The target is the PRD domain-containing protein from Liquorilactobacillus uvarum.

Target sequence: MAINLVEKELDVNLPQTEITAIAMHFINSQVINIPSITDNTFNLISVKAISYVESYFNIRIDQNGFSYNRFIMHLRYYLIRISENKQIVDEASTAMIRTFKQESPKIYKCTKQIVVMIDEILNSKSTDDEMFYLMIYVKRIVVKSLNNKE

Starting binder sequence: SLEGLSEEEKEKVRRDMEGEMAKAFLSVLLKNPDVPPDGKEVIRLAIESYNVWKEFVKAKSTDLDKAEKLYKKWKKLDKKLKKAFKEYKKKENQ

Predicted starting complex, target first:
């Protein structure tokens, strides 16, 4: 069946992976500035966020690792959207937010502390949808760090 | 819940979420005046290609004729995107 074969071949080069790689390119480009966030402010927030995760889960995050770099990339996404007052609101993900809160309460609580800190520093108001997206990357970096301990 | 999913299904959900977050970021960048026009073209093609792919995934289980049309559309967009991104990166290195 042609559709099944197409799906199998595309699993190697998924469009989700491609759009993420393109986003990473623009994040790392010297052409793209983050106009609303100073490097000092971003560094302060990222250091605090990593410290909260490491302390809350009693782990050390490999800051040379792929999961750290993705977390930092998505933290930049988050801060840019907040600084431009363009917070994500996505009704389709609301059920996933509630499910994830129930399945990963420690990740939820840790991410909530990070969001509160960000909102205090930036005098902003994050949405639950923005917190949910950040929570995915917090969970990923925590799981990766716990696996590497062993 | 994720608890009822295989490891393959969990990874697929994670990739889908990462793709949506990347799309959101690129959508913000599309409005950023510091991005040159050919960079905005890459971003526009990336978002459009991703959206057509998502429609293909929805259709593939229920409407094979629609799914085939969407796949052909996606393939044309993907070819344009890859060419545009290659040319954009080339100019950045000059």
């Amino acid at each position: 069946m042609a559709i099944n074969l197409v799906e199998k071949e595309l699993d190697v080069n998924l469009p989700q992976t491609e759009i993420t790689a393109i986003a990473m390119h623009f994040i790392n480009s010297q052409v793209i500035n983050i106009p609303s966030i100073t490097d000092n402010t971003f560094n302060l927030i990222s250091v605090k966020a990593i410290s909260y995760v490491e302390s809350y889960f009693n782990i050390r995050i490999d800051q040379n690792g792929f999961s750290y770099n993705r977390f930092i990339m998505h933290l930049r996404y988050y801060l840019i959207r907040i600084s431009e007052n363009k917070q994500i609101v996505d009704e389709a993900s609301t059920a996933m937010i509630r499910t994830f809160k129930q399945e990963s309460p420690k990740i939820y609580k840790c991410t909530k502390q990070i969001v509160v800190m960000i909102d205090e520093i930036l005098n902003s108001k994050s949405t639950d949808d923005e917190m949910f997206y950040l929570m995915i990357y917090v969970k990923r970096i925590v799981v990766k760090s716990l696996n590497n301990k062993e | 819940s994720l608890e009822g999913l295989s490891e393959e299904e969990k990874e697929k959900v994670r990739r889908d979420m990462e793709g949506e977050m990347a799309k959101a970021f690129l959508s913000v960048l599309l409005k950023n005046p510091d991005v040159p026009p050919d960079g905005k073209e890459v971003i526009r093609l990336a978002i459009e290609s991703y959206n057509v792919w998502k429609e293909f995934v929805k259709a593939k289980s229920t409407d094979l004729d629609k799914a085939e049309k969407l796949y052909k559309k996606w393939k044309k967009l993907d070819k344009k995107l890859k060419k545009a991104f290659k040319e954009y990166k080339k100019k950045e290195n000059q």

Nothing here is measured in the lab: all structures and effects on binding are computational predictions.

Step 1 is S1P, in the binder's N-terminal loop, where Ser1 has no consistent contact with the target. The change is predicted to be neutral. Proline does settle against target Met96 and Thr99, but a contact at a presumably mobile chain end may be worth little. The starting design remains the current lead.

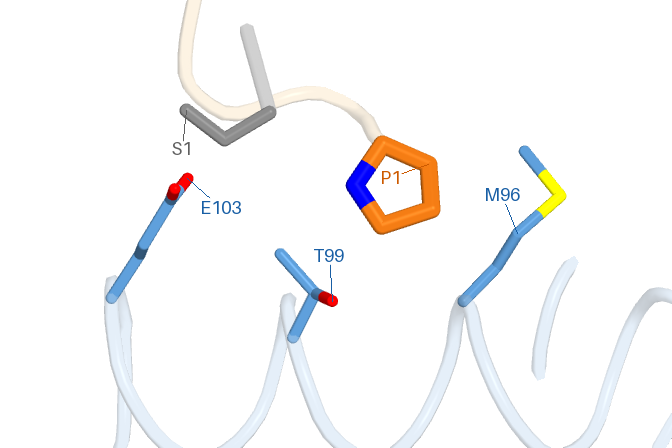
S1P near target Met96, Thr99 and Glu103, with the old side chain in gray, the new one in orange and target residues in blue. Each close-up shows one of several predicted models, with close polar atoms joined by dashes; only those that persist from model to model count as bonds in the text.

Step 2 is F25I, in binder helix 1, where Phe25 rests against target Ala23, Ile27, Tyr77 and Ile80. Predicted binding stays about level, so the change is not kept. Isoleucine retains only Ile27 and Tyr77, while binder Val28 picks up Ile80. The large aromatic ring appears dispensable here.

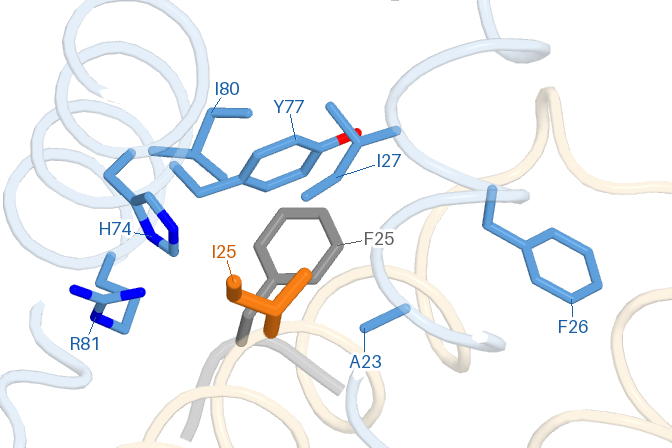
F25I among target Ala23, Ile27, Tyr77 and Ile80.

Step 3 tries V42Y in helix 2, replacing a valine that lies against target Phe26. This is predicted to diminish binding, and it is dropped. The variant has no reliably modelled pose, so its contacts are unknown. Tyrosine may simply be too bulky for the space beside Phe26.

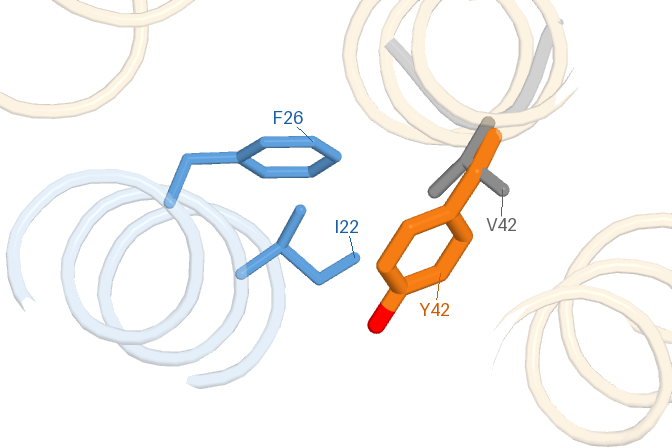
V42Y overlaid on the earlier design's pose, with target Ile22 and Phe26.

Step 4, F25N, returns to the phenylalanine that contacts target Ala23, Ile27, Tyr77 and Ile80. The change is predicted to stabilize the complex, and this design becomes the current lead. Asparagine still touches Ile27 and Tyr77 and adds a hydrogen bond to target Arg81. Since isoleucine kept the same packing partners without a gain, the polar bond is a likely reason. Binder Lys10 also forms a salt bridge with target Glu103, which may contribute.

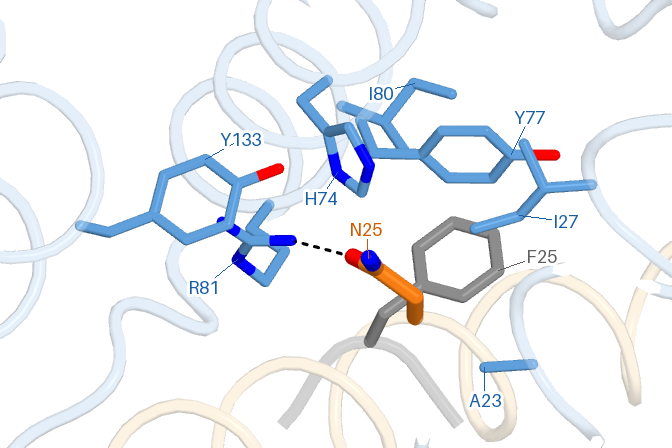
F25N with target Ile27, Tyr77, Ile80 and Arg81.

In step 5, V28A shortens a helix 1 side chain that sits on target Tyr77 and Ile80. The prediction is strongly deleterious, and Val28 stays. No dependable pose emerges for the variant, so the explanation is tentative: alanine is probably too small to cover this hydrophobic patch.

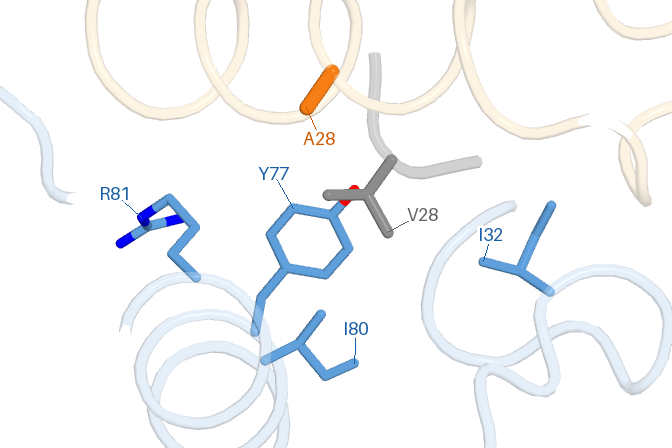
V28A beside target Tyr77, Ile80 and Arg81.

Step 6 is D16E, at a helix 1 aspartate that hydrogen-bonds to target Gln16. It is predicted to make little difference and is set aside. The longer glutamate only grazes Gln16, which suggests that the original bond contributes little, as is common where water competes for polar groups.

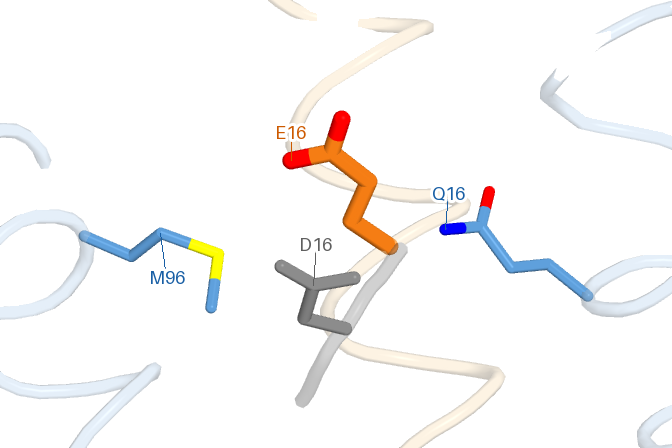
D16E with target Gln16 and Met96.

Step 7, N25L, replaces the binder asparagine that touches target Ile27 and Tyr77 and bonds to Arg81. Leucine is predicted to destabilize the complex, so the current lead keeps Asn25. The new side chain contacts Ile27, Tyr77 and Ile80 but cannot hydrogen-bond, and binder Leu29 loses target Phe26 and Gln30. With a similar size and no amide, leucine supports the idea that polarity matters here.

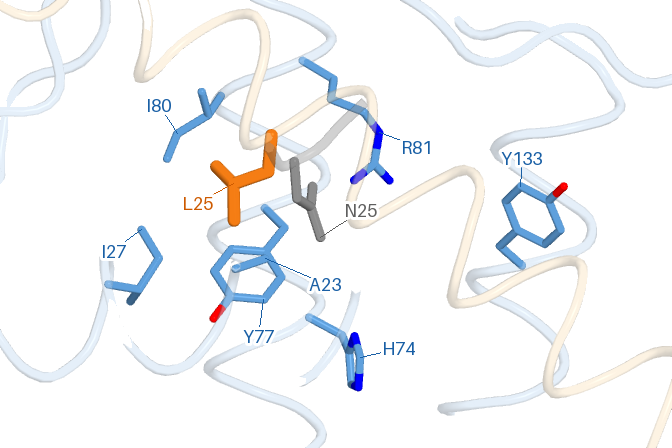
N25L among target Ile27, Tyr77, Ile80 and Arg81.

Step 8 makes A46Q in helix 2, where Ala46 meets target Ile22. The predicted effect is neutral, and the change is not carried forward. Glutamine reaches target Ile19, lying against it and hydrogen-bonding to its backbone. However, the Ile22 contact goes, as does that of binder Ala22 with target Thr20, so gains and losses may cancel.

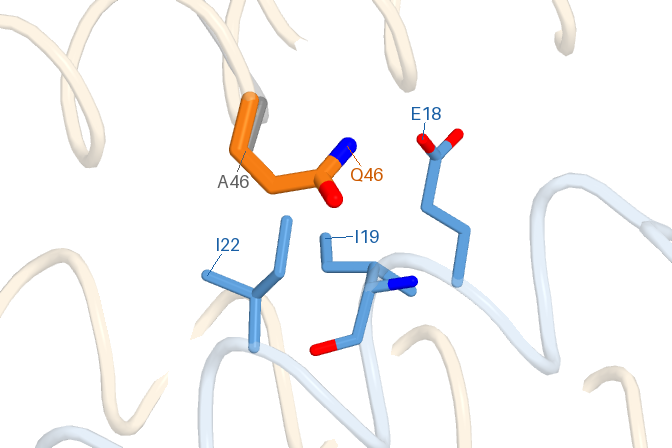
A46Q near target Glu18, Ile19 and Ile22.

Step 9 is G19Y, at a helix 1 glycine that only brushes target Gln16, Ile19 and Thr20. Predicted binding is essentially unchanged, and glycine is retained. Tyrosine lies against target Thr17 and Ile19, but neighboring binder residues Arg15, Asp16 and Ala22 each give up a contact. The ring seems to trade existing interactions for new ones.

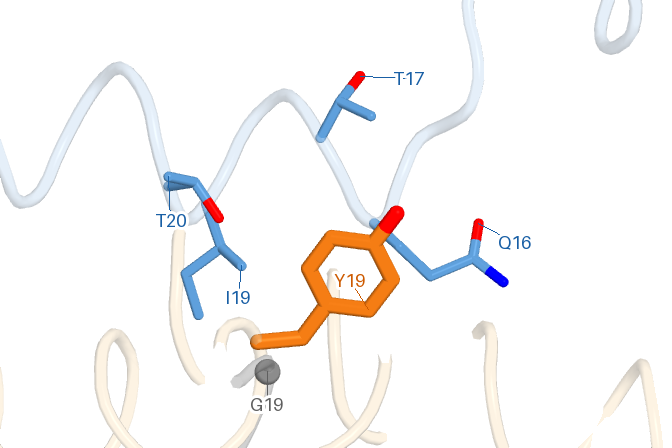
G19Y with target Gln16, Thr17, Ile19 and Thr20.

Step 10 is M21H, also in helix 1. In the current lead, Met21 contacts target Ile88 and Tyr133. The change is predicted to boost binding and is carried forward alongside F25N. Histidine sits against target Tyr133 and Tyr137, and a compact, polar aromatic ring may suit those tyrosines better than a flexible methionine. The wider interface shifts too: binder Leu2 meets target Ala95 and Met96, binder Asn32 bonds to the backbone of target Val31, and binder Lys10 loses its contacts. The benefit may therefore not be purely local.

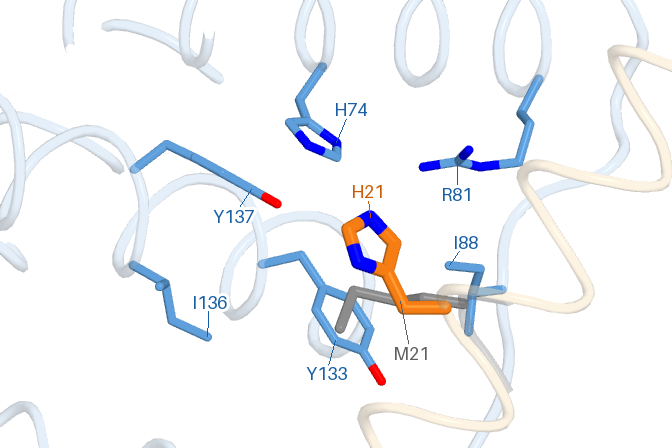
M21H with target Ile88, Tyr133 and Tyr137.

Step 11, E18D, shortens a helix 1 glutamate that by now makes only glancing contact with target Thr20 and Tyr133. It is predicted to be beneficial and joins the current lead. Asp18 hydrogen-bonds to Tyr133 through both its side chain and its backbone. Binder Arg14 also gains target Phe132, and binder Asn32 gains target Gln30 and Ile32, although binder His21 leaves Tyr137. With the charge unchanged, the likely advantage is geometry, the shorter side chain placing its carboxylate where the tyrosine can use it.

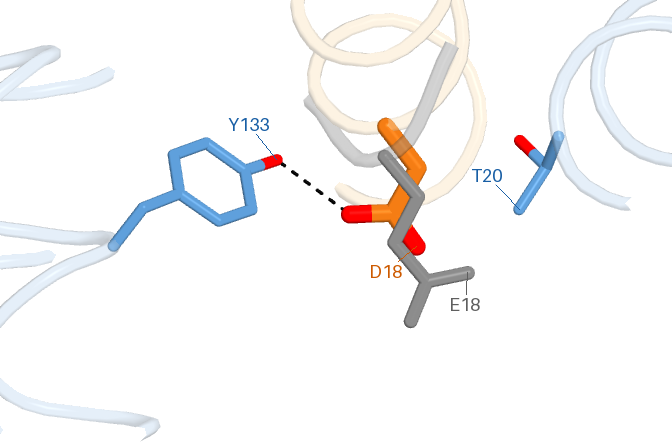
E18D beside target Thr20 and Tyr133.

Step 12 tries N25V, again at the binder asparagine that contacts target Ile27, Tyr77 and Arg81. This is predicted to diminish binding sharply, and it is discarded. Valine keeps Ile27 and Tyr77 but loses the Arg81 hydrogen bond, while binder Arg14 and Met17 shed contacts further along the helix. As with leucine, the missing amide is the probable cause. Valine's shorter reach might explain the larger penalty, though the two are tested in different backgrounds.

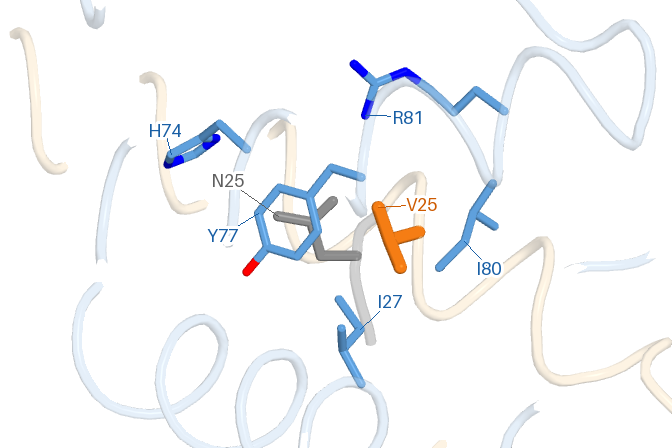
N25V among target Ile27, Tyr77, Ile80 and Arg81.

Step 13 is R14F, in helix 1, where Arg14 lies along target Met96 and Phe132. A large destabilization of the complex is predicted, so arginine stays. Phenylalanine keeps both partners and adds target Phe100, which looks like a good hydrophobic match. But binder Asp18 loses its bonds to Tyr133 and pairs with target Arg140, and binder Met17 leaves target Ala92. The rigid ring plausibly nudges the helix out of its favored position.

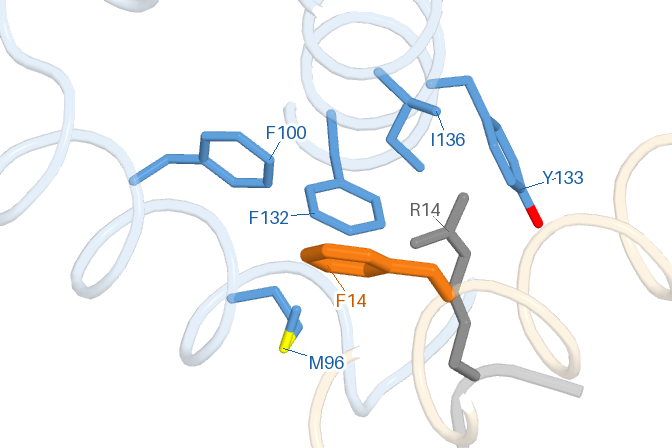
R14F with target Met96, Phe100, Phe132 and Tyr133.

In step 14, L29I alters a helix 1 leucine that touches target Phe26, Gln30 and Tyr77. The change is predicted to be deleterious and is not kept. Isoleucine holds on to Phe26 and Tyr77 but swaps Gln30 for Ile27, and binder Asn32 loses a hydrogen bond to the backbone of target Asn33. Branching closer to the backbone probably fits this spot less well.

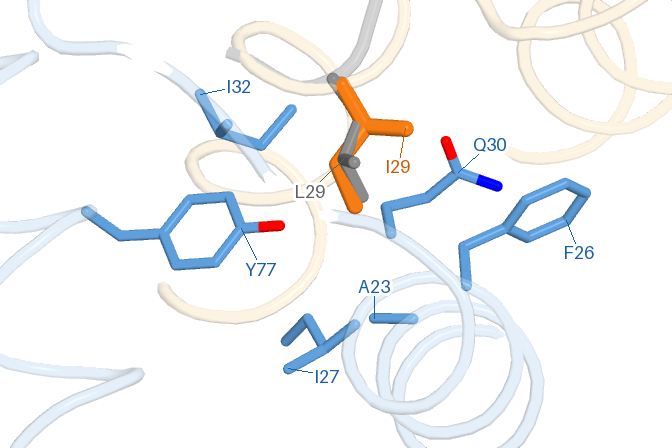
L29I with target Phe26, Ile27, Gln30 and Tyr77.

Step 15 is K23L, at a helix 1 lysine that hardly reaches target Ile19. Leucine is predicted to diminish binding, leaving the current lead in place. It does contact Ile19, while binder Asn32 loses its bond to target Gln30 and binder Trp74 loses target Pro15. Those losses lie away from the changed residue, and the contacts offer no clear explanation.

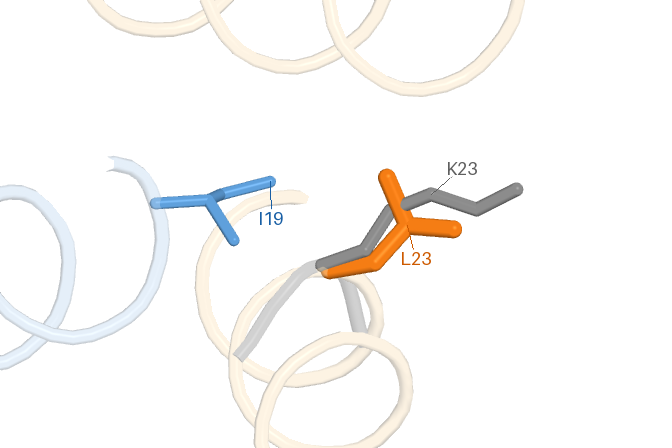
K23L next to target Ile19.

Step 16 is R15V, at a helix 1 arginine that only skims target Gln16 and Thr17. The change is predicted to destabilize the complex severely and is dropped. Valine rests on Gln16, but binder Leu2, Arg14 and Met17 lose target Met96, Phe132 and Ala92, respectively. Valine is a poorer helix former than arginine, so it may disturb the stretch that presents Arg14 and Met17.

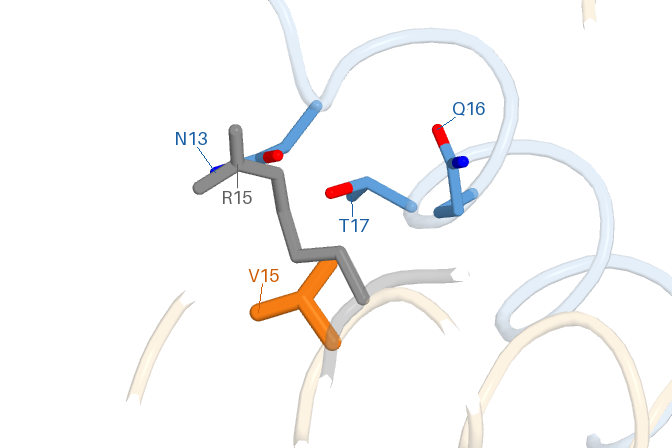
R15V near target Asn13, Gln16 and Thr17.

The best design overall is the one from step 11, carrying F25N, M21H and E18D. It has a confidently modelled interface and is predicted to bind far better than the starting design.

Final binder sequence: SLEGLSEEEKEKVRRDMDGEHAKANLSVLLKNPDVPPDGKEVIRLAIESYNVWKEFVKAKSTDLDKAEKLYKKWKKLDKKLKKAFKEYKKKENQ

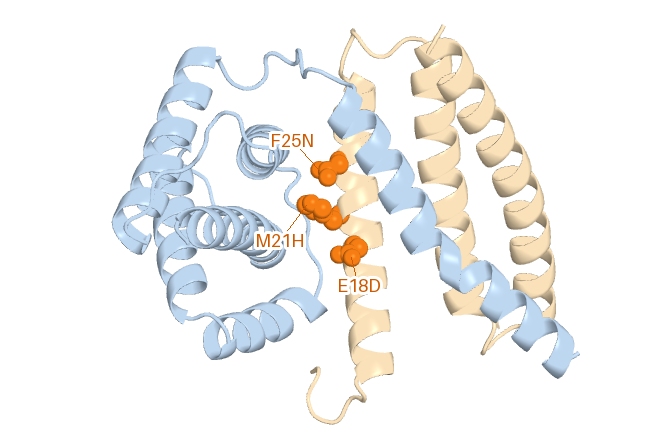
The whole final complex, with the target in pale blue, the binder in pale orange and side chains that differ from the start as orange spheres.

For this target, the predictions favor a binder whose first helix presents compact polar side chains among well-fitted hydrophobic ones. The preferred polar residues are Asp18, hydrogen-bonding to target Tyr133, His21, lying against target Tyr133 and Ile88 in the final model, and Asn25, bonding to target Arg81 while touching Ile27 and Tyr77. Beside them, the predictions favor binder Val28 on target Tyr77 and Ile80, and binder Leu29 on target Phe26, Gln30 and Tyr77. At the other end of the helix, they favor keeping Arg14 against target Met96 and Phe132, along with its neighbor Arg15.

Helices 2 and 3 cover target Ile22 and Phe26 with hydrophobic residues, including Val42, Ile43, Leu81, Phe85 and Tyr88. Of these, only Val42 is varied, and it is preferred over tyrosine. Binder Met17 and Asn32 are also well connected in the model, but their importance is untested.

The changes to avoid, on these predictions, are a hydrophobic replacement for Asn25, alanine at binder position 28, a bulky ring at 14 or 42, beta-branching at 15 or 29, and leucine at 23. New contacts at binder positions 1, 19 and 46 bring no predicted gain. An added contact is best judged by what happens to the rest of the interface, especially the hydrogen bonds to target Arg81 and Tyr133.